Biochemist: The target is a DUF4258 domain-containing protein from Thermofilum adornatum, with this sequence: MIKKKLVFTKHAREAIVKRELDAESILNAILAPDELFWDRRSGCMVAIKKDDLALIVVYEVTNEKFRVVTAFKSSKLVKLIRSKLSKGFWVKIQ

The starting binder is a nanobody, numbered sequentially along its chain: QVQLQESGGGLVQPGGSLRLSCAASGTDLSDGETGWYRQAPGKERELVASIASNGFLAYAESVEGRFTISRDNVKNTLYLQMNSLKPEDTAMYYCRDYYSGSWGQGTQVTVSS

The predicted pose of the binder on its target:
Amino acid sequence: MIKKKLVFTKHAREAIVKRELDAESILNAILAPDELFWDRRSGCMVAIKKDDLALIVVYEVTNEKFRVVTAFKSSKLVKLIRSKLSKGFWVKIQ
Amino acid sequence: QVQLQESGGGLVQPGGSLRLSCAASGTDLSDGETGWYRQAPGKERELVASIASNGFLAYAESVEGRFTISRDNVKNTLYLQMNSLKPEDTAMYYCRDYYSGSWGQGTQVTVSS
């Protein structure tokens, strides 16, 4: 049983529809990411689930909930990660 | 042929409650993610609440604690219990079966004095 609630900001719930994403895939990326970063600028976690296109989920964590800020897919994951790390924006967690 | 039929919308005062229903045929709602979405005039359609195939629940931050999604697998029907309704909840509400990609026709919810 998952103890935390999954909630979506206004931007995230609009992005899900526009980008044709599903909440189940977003939760799976949060719970079992292939890579996990902390974004130093926003304080958000960044979970990445690799598939044909990488699913990137930007979220906040509290004791009671996962708060999804945005989510999107990318075909250029390696370039994205390299850019964020080189700028010091992301810190690798796993 | 997949069909989704929403009902239960209406006009209600702020603080009131409504229960939406979405009856499904041609698909089994328990086979995948299903959910409620809404669209106000001039706005983007947005997620309100969803229930995963394994029963996990997700909510828009603005409705968390006020709305409850549930699914009756025997009746193949999705529900949305809406409490403490606010004027900003006014919208056309749609159910969606993500597995089939199908949307319902919508049911109007209007919260106004």

How does it sit?

Structural biologist: All structures and outcomes here are computed, not measured. The nanobody binds through CDR2 and its framework. Its Y59 and E61 form backbone hydrogen bonds with the target strand at L6 and F8, while its F56 lies against target I2, L6 and L27. Binder E46, E61 and E64 make salt bridges to the target's basic residues. CDR1 and CDR3 reach the acidic stretch around target D22 and E24.

Biochemist: Is E33M, in CDR1, a good or bad idea for binding?

Structural biologist: Bad; predicted binding drops. Binder E33 sits near like charges on target D22 and E24, but also hydrogen-bonds to the backbone of A23 and E24. Methionine gives up those bonds, which may outweigh any relief from repulsion. The design has no reliable placement to confirm that.

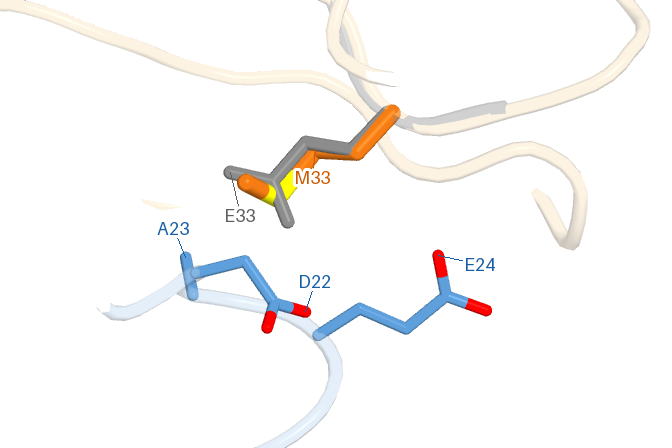
E33M laid onto the parent's pose near target D22, A23 and E24, with the old side chain gray, the new one orange and target residues blue. The close-ups each come from a single predicted structure, whose polar contacts are dashed; the text goes by what most predictions agree on, which may be fewer bonds.

Biochemist: With A58G in CDR2, does the binder hold on any differently?

Structural biologist: Not really; the predicted hold matches the parent's. Binder A58 rests on target L6 and F8, which glycine only grazes. Binder L57 gains a backbone hydrogen bond with target L6, while binder E46 loses its salt bridge to target K10. Such changes may cancel, and the parent stays.

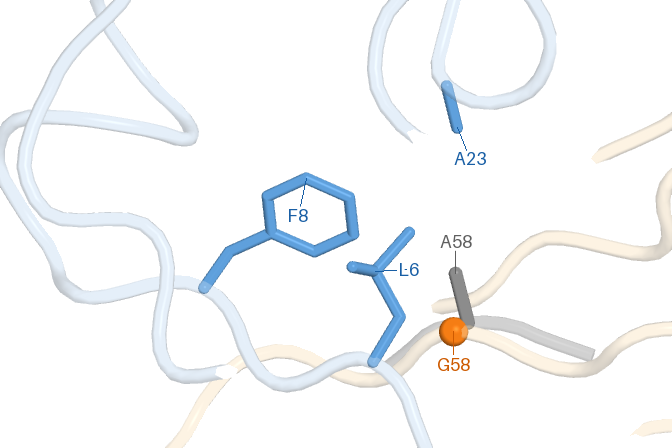
A58G beside target L6, F8 and A23.

Biochemist: How does F56I, also in CDR2, affect the bound state?

Structural biologist: It is predicted to destabilise it. Binder F56 covers target I2, L6 and L27, and with isoleucine the pose becomes uncertain. Perhaps this particular parent depends on the ring's reach for much of its hydrophobic contact.

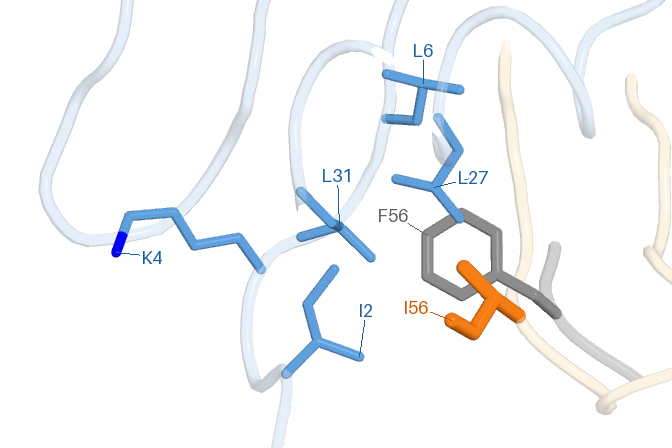
F56I among target I2, K4, L6, L27 and L31.

Biochemist: Is E33R a good idea?

Structural biologist: No, computed affinity falls. Arginine looks complementary to target D22 and E24, yet no dependable complex emerges. Like methionine, it cannot accept glutamate's hydrogen bonds from the target backbone, which may matter more here than charge.

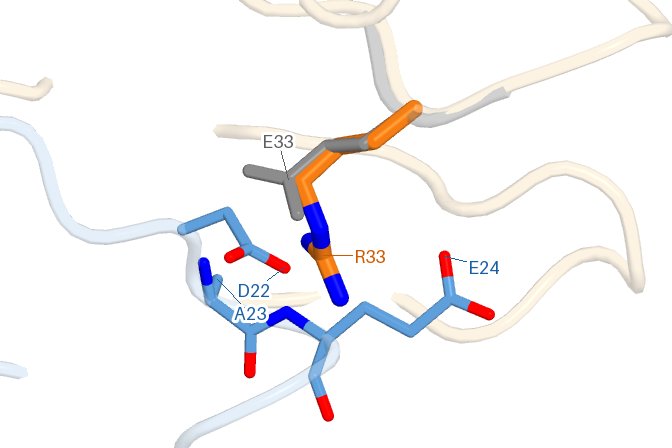
E33R laid onto the parent's pose near target D22, A23 and E24.

Biochemist: Does A58S change the hold?

Structural biologist: Yes, it is predicted to loosen, and the placement is doubtful. Serine would bring a hydroxyl to where binder A58 meets target L6 and F8. Since glycine is tolerated, I suspect this greasy spot dislikes added polarity or bulk.

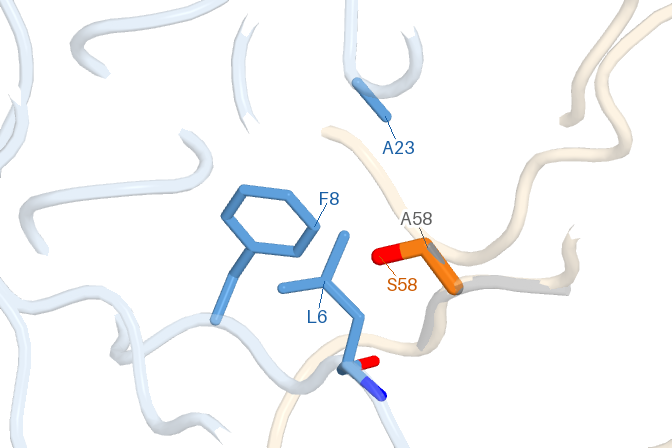
A58S laid onto the parent's pose beside target L6, F8 and A23.

Biochemist: What does S53Y+Y59V, both in CDR2, do to the bound state?

Structural biologist: It destabilises the modelled complex, leaving no trustworthy pose. Binder S53 hydrogen-bonds to target E24, and tyrosine may be too large for that role. Binder Y59 bonds to target L6 and F8 through its backbone, which valine could in principle preserve. Neither mutation can be blamed separately.

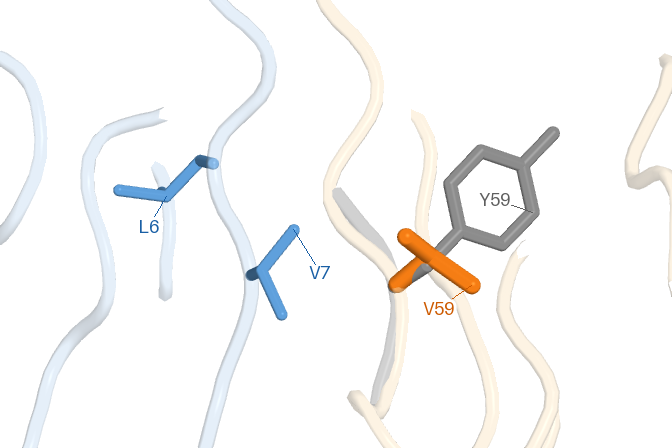
Y59V near target L6 and V7.

Biochemist: Good or bad idea: F56Y?

Structural biologist: Good; predicted affinity rises. The ring keeps target L27, exchanges I2 and L6 for K3, and adds a hydrogen bond to the backbone of target K4. Tyrosine plausibly suits this boundary between hydrophobic side chains and exposed backbone. Binder L47 also picks up target I16, although binder Y98 leaves target L21. This design becomes the parent.

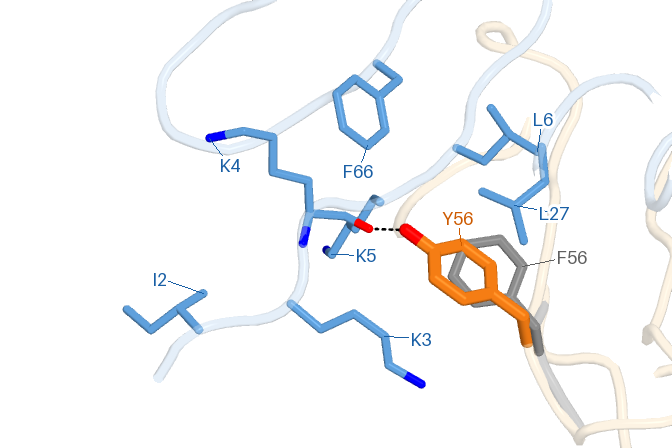
F56Y among target I2, K3, K4, K5, L6, L27 and F66.

Biochemist: If we swap in A52F+A58G, both in CDR2, does the hold change?

Structural biologist: Yes, it is predicted to be far stronger. Binder A52 touches only target E24, whereas phenylalanine spans L6, F8, A23, E24 and L27, a largely hydrophobic patch between strand and helix. G58 just brushes target L6. Binder Y56 now reaches target L31 and binder N54 bonds to target K3, while binder E33 lets go of target A23.

A58G alone was neutral earlier, so I infer that the ring drives the gain, though glycine may make room for it. Both mutations enter the parent.

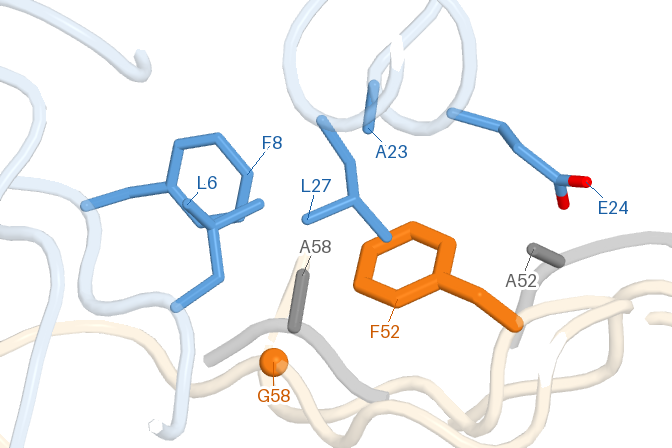
A52F+A58G against target L6, F8, A23, E24 and L27.

Biochemist: How would you characterise G55Y+Y98K, in CDR2 and CDR3?

Structural biologist: The predicted bound state is severely destabilised, with no clear placement. In the parent, binder G55 skims target K3 and binder Y98 rests on target D22. Replacing glycine could strain the CDR2 turn, but this pair cannot separate that from the lysine's effect.

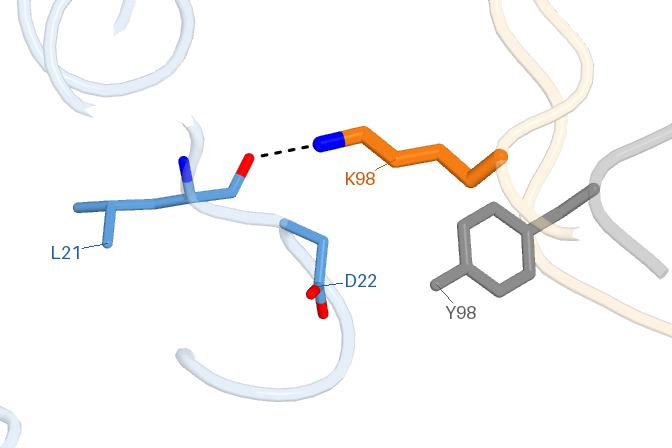
Y98K near target L21 and D22.

Biochemist: Is L57P, in CDR2, a good idea for binding?

Structural biologist: No, predicted binding drops sharply. Binder L57 forms a backbone hydrogen bond with target L6, and proline, which has no amide hydrogen, hardly contacts it. The bond from binder N54 to target K3 goes too. Proline probably distorts the edge that pairs with the target strand.

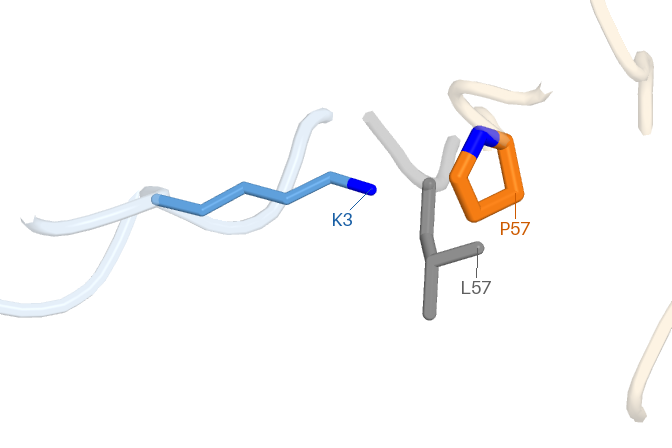
L57P with target K3.

Biochemist: Does Y59R alter the grip?

Structural biologist: Yes, the computed grip is much weaker and the pose unresolved. Binder Y59 bonds to target L6 and F8 through its backbone, so those bonds alone don't explain it. The ring may support that pairing, and arginine would add positive charge near target K5.

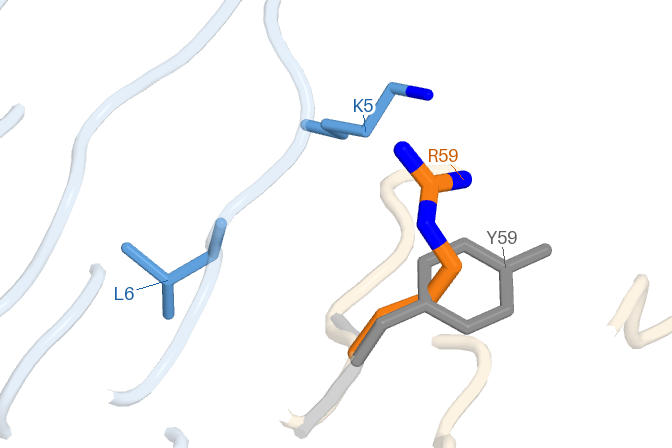
Y59R laid onto the parent's pose beside target K5 and L6.

Biochemist: What is the impact of N54D, in CDR2?

Structural biologist: The modelled complex is strongly destabilised, and its arrangement is uncertain. Binder N54 hydrogen-bonds to target K3 through its backbone, which aspartate retains, and a nearby lysine might be expected to welcome an acid. The contacts offer no explanation.

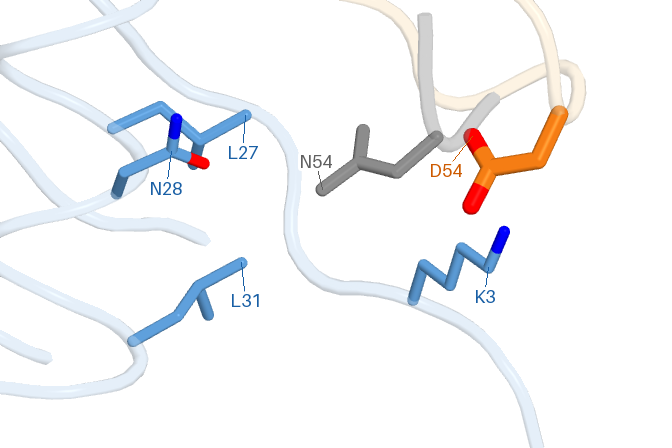
N54D laid onto the parent's pose near target K3, L27, N28 and L31.

Biochemist: S53K+G55Y: good or bad?

Structural biologist: Bad; predicted affinity falls steeply, without a credible pose. Binder S53 holds target E24 through both backbone and side chain, an arrangement a long lysine may not reproduce despite its charge. G55Y, beside target K3, appears in a second poor design, but again has company.

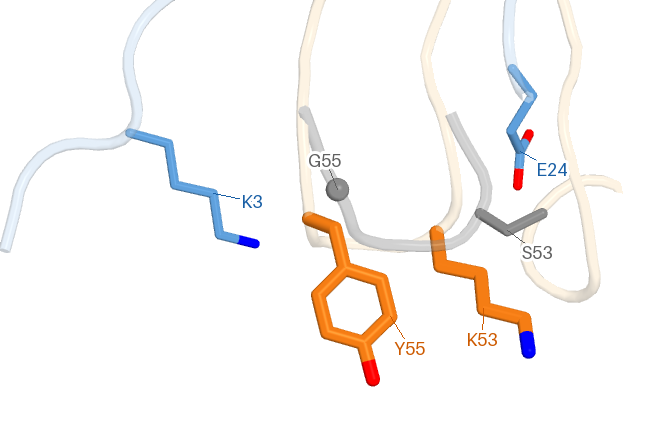
S53K+G55Y laid onto the parent's pose near target K3 and E24.

Biochemist: Does the F52N+S53R design hold on differently?

Structural biologist: Yes, it is predicted to lose much of its hold. Binder N52 keeps only target E24, abandoning L6, F8, A23 and L27. Binder R53 replaces serine's hydrogen bonds with a salt bridge to target E24, and binder N54 and Y56 lose target K3. The mutations are confounded, but the salt bridge apparently cannot repay the lost contacts.

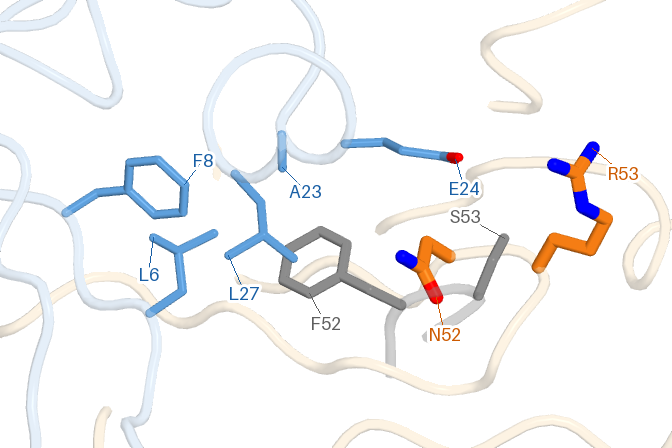
F52N+S53R by target L6, F8, A23, E24 and L27.

Biochemist: How does Y98K alone affect the bound state?

Structural biologist: It is predicted to stabilise it. Binder Y98 merely leans on target D22, whereas lysine forms a salt bridge with it, a natural match for this acidic loop. Binder E33 stops resting on target E24. The result also points to G55Y as the likely problem in G55Y+Y98K. This design is the new parent.

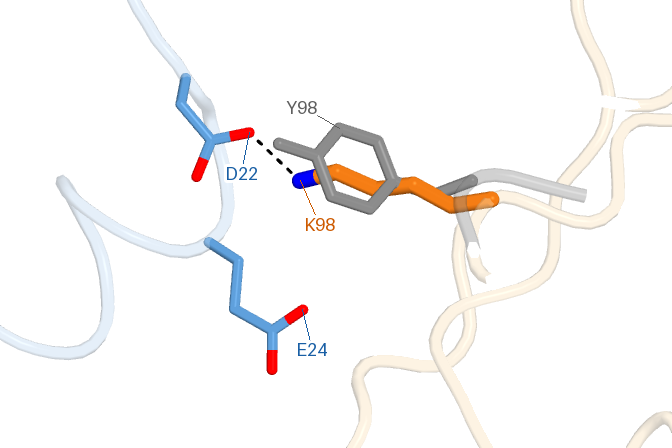
Y98K near target D22 and E24.

Biochemist: Is Y56I a good or bad idea?

Structural biologist: Neither; predicted binding holds steady. Isoleucine keeps target K3, L27 and L31, losing K4, while binder E33 regains target E24. Isoleucine here hurt the starting design, so perhaps F52 now anchors the loop well enough to make a ring at 56 optional. The parent keeps tyrosine.

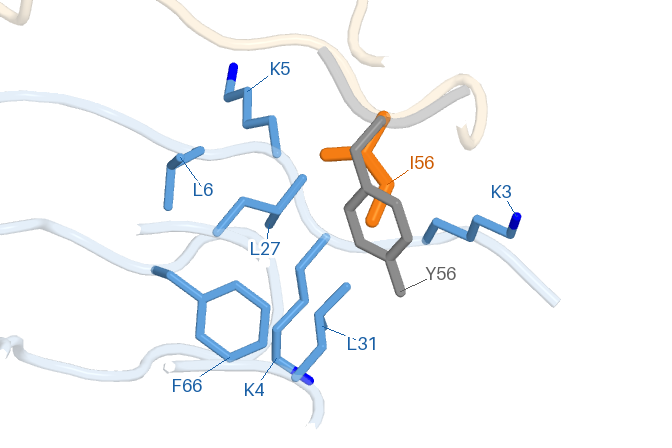
Y56I among target K3, K4, K5, L6, L27, L31 and F66.

Biochemist: If we swap in F52H+K98Y, is the hold different?

Structural biologist: Yes, the predicted hold is far weaker, with no convincing placement. K98Y removes the salt bridge to target D22, but only restores an earlier parent that had a good fit. That implicates histidine, probably too polar to replace phenylalanine against target L6, F8 and L27.

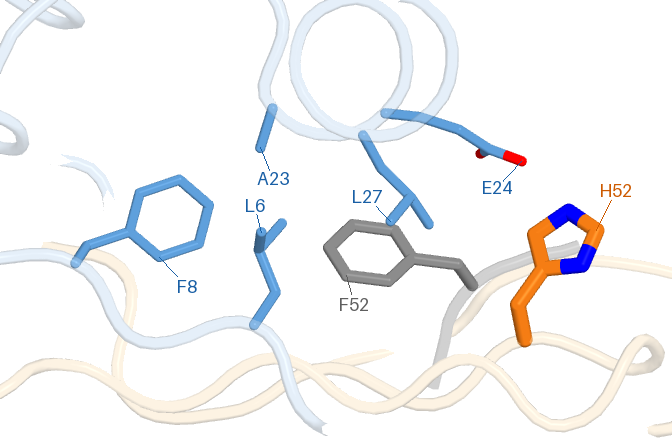
F52H laid onto the parent's pose by target L6, F8, A23, E24 and L27.

Biochemist: How would you characterise the impact of F52L?

Structural biologist: The computed bound state is greatly destabilised. Leucine keeps target A23, E24 and L27 on the helix but misses L6 and F8 on the strand. This single mutation suggests that hydrophobicity is not enough, and that the side chain must span both surfaces.

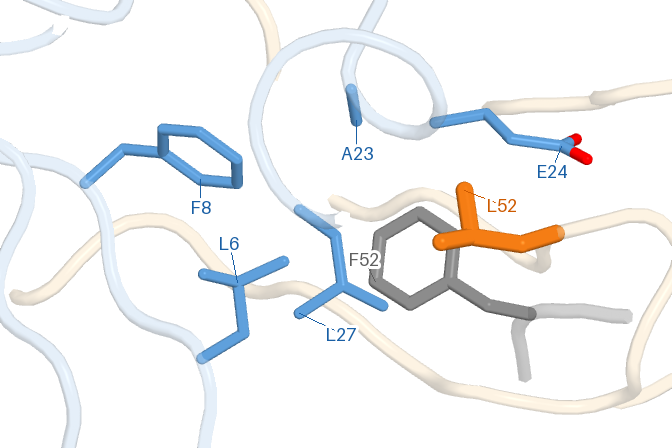
F52L against target L6, F8, A23, E24 and L27.

Biochemist: Which design is best overall?

Structural biologist: The one carrying A52F+F56Y+A58G+Y98K. It is predicted to bind far better than the start, with a confidently modelled interface. Its sequence is: QVQLQESGGGLVQPGGSLRLSCAASGTDLSDGETGWYRQAPGKERELVASIFSNGYLGYAESVEGRFTISRDNVKNTLYLQMNSLKPEDTAMYYCRDKYSGSWGQGTQVTVSS

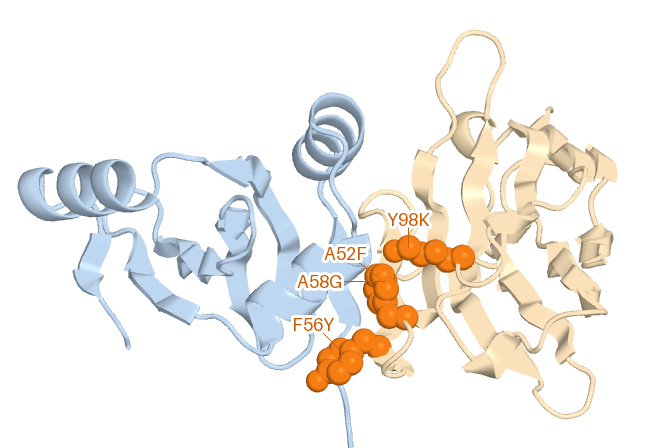
The final complex, with the target pale blue, the binder pale orange and side chains that differ from the start as orange spheres.

Biochemist: What does this target want from a binder?

Structural biologist: The predictions favor phenylalanine at binder 52, bridging target L6 and F8 to the helix at A23 and L27, with glycine beside it at 58. Binder 56 should cover target L27 and L31, using tyrosine or, with F52 present, isoleucine. Lysine at binder 98 suits target D22, and serine at 53 suits target E24.

They also favor preserving the backbone pairing of binder L57, Y59 and E61 with the target strand. Around it, binder E46 pairs with target R13, E61 with R67, and E64 with K5 and K65, though these acids are never varied.

On the binder, avoid smaller or polar replacements for F52, proline at 57, serine at 58, aspartate at 54 and arginine at 59. Bulky residues at 53 and 55 look risky, though they appear only in paired mutations. Opposite charge alone is no guarantee: E33R fares worse in the predictions despite facing an acidic patch.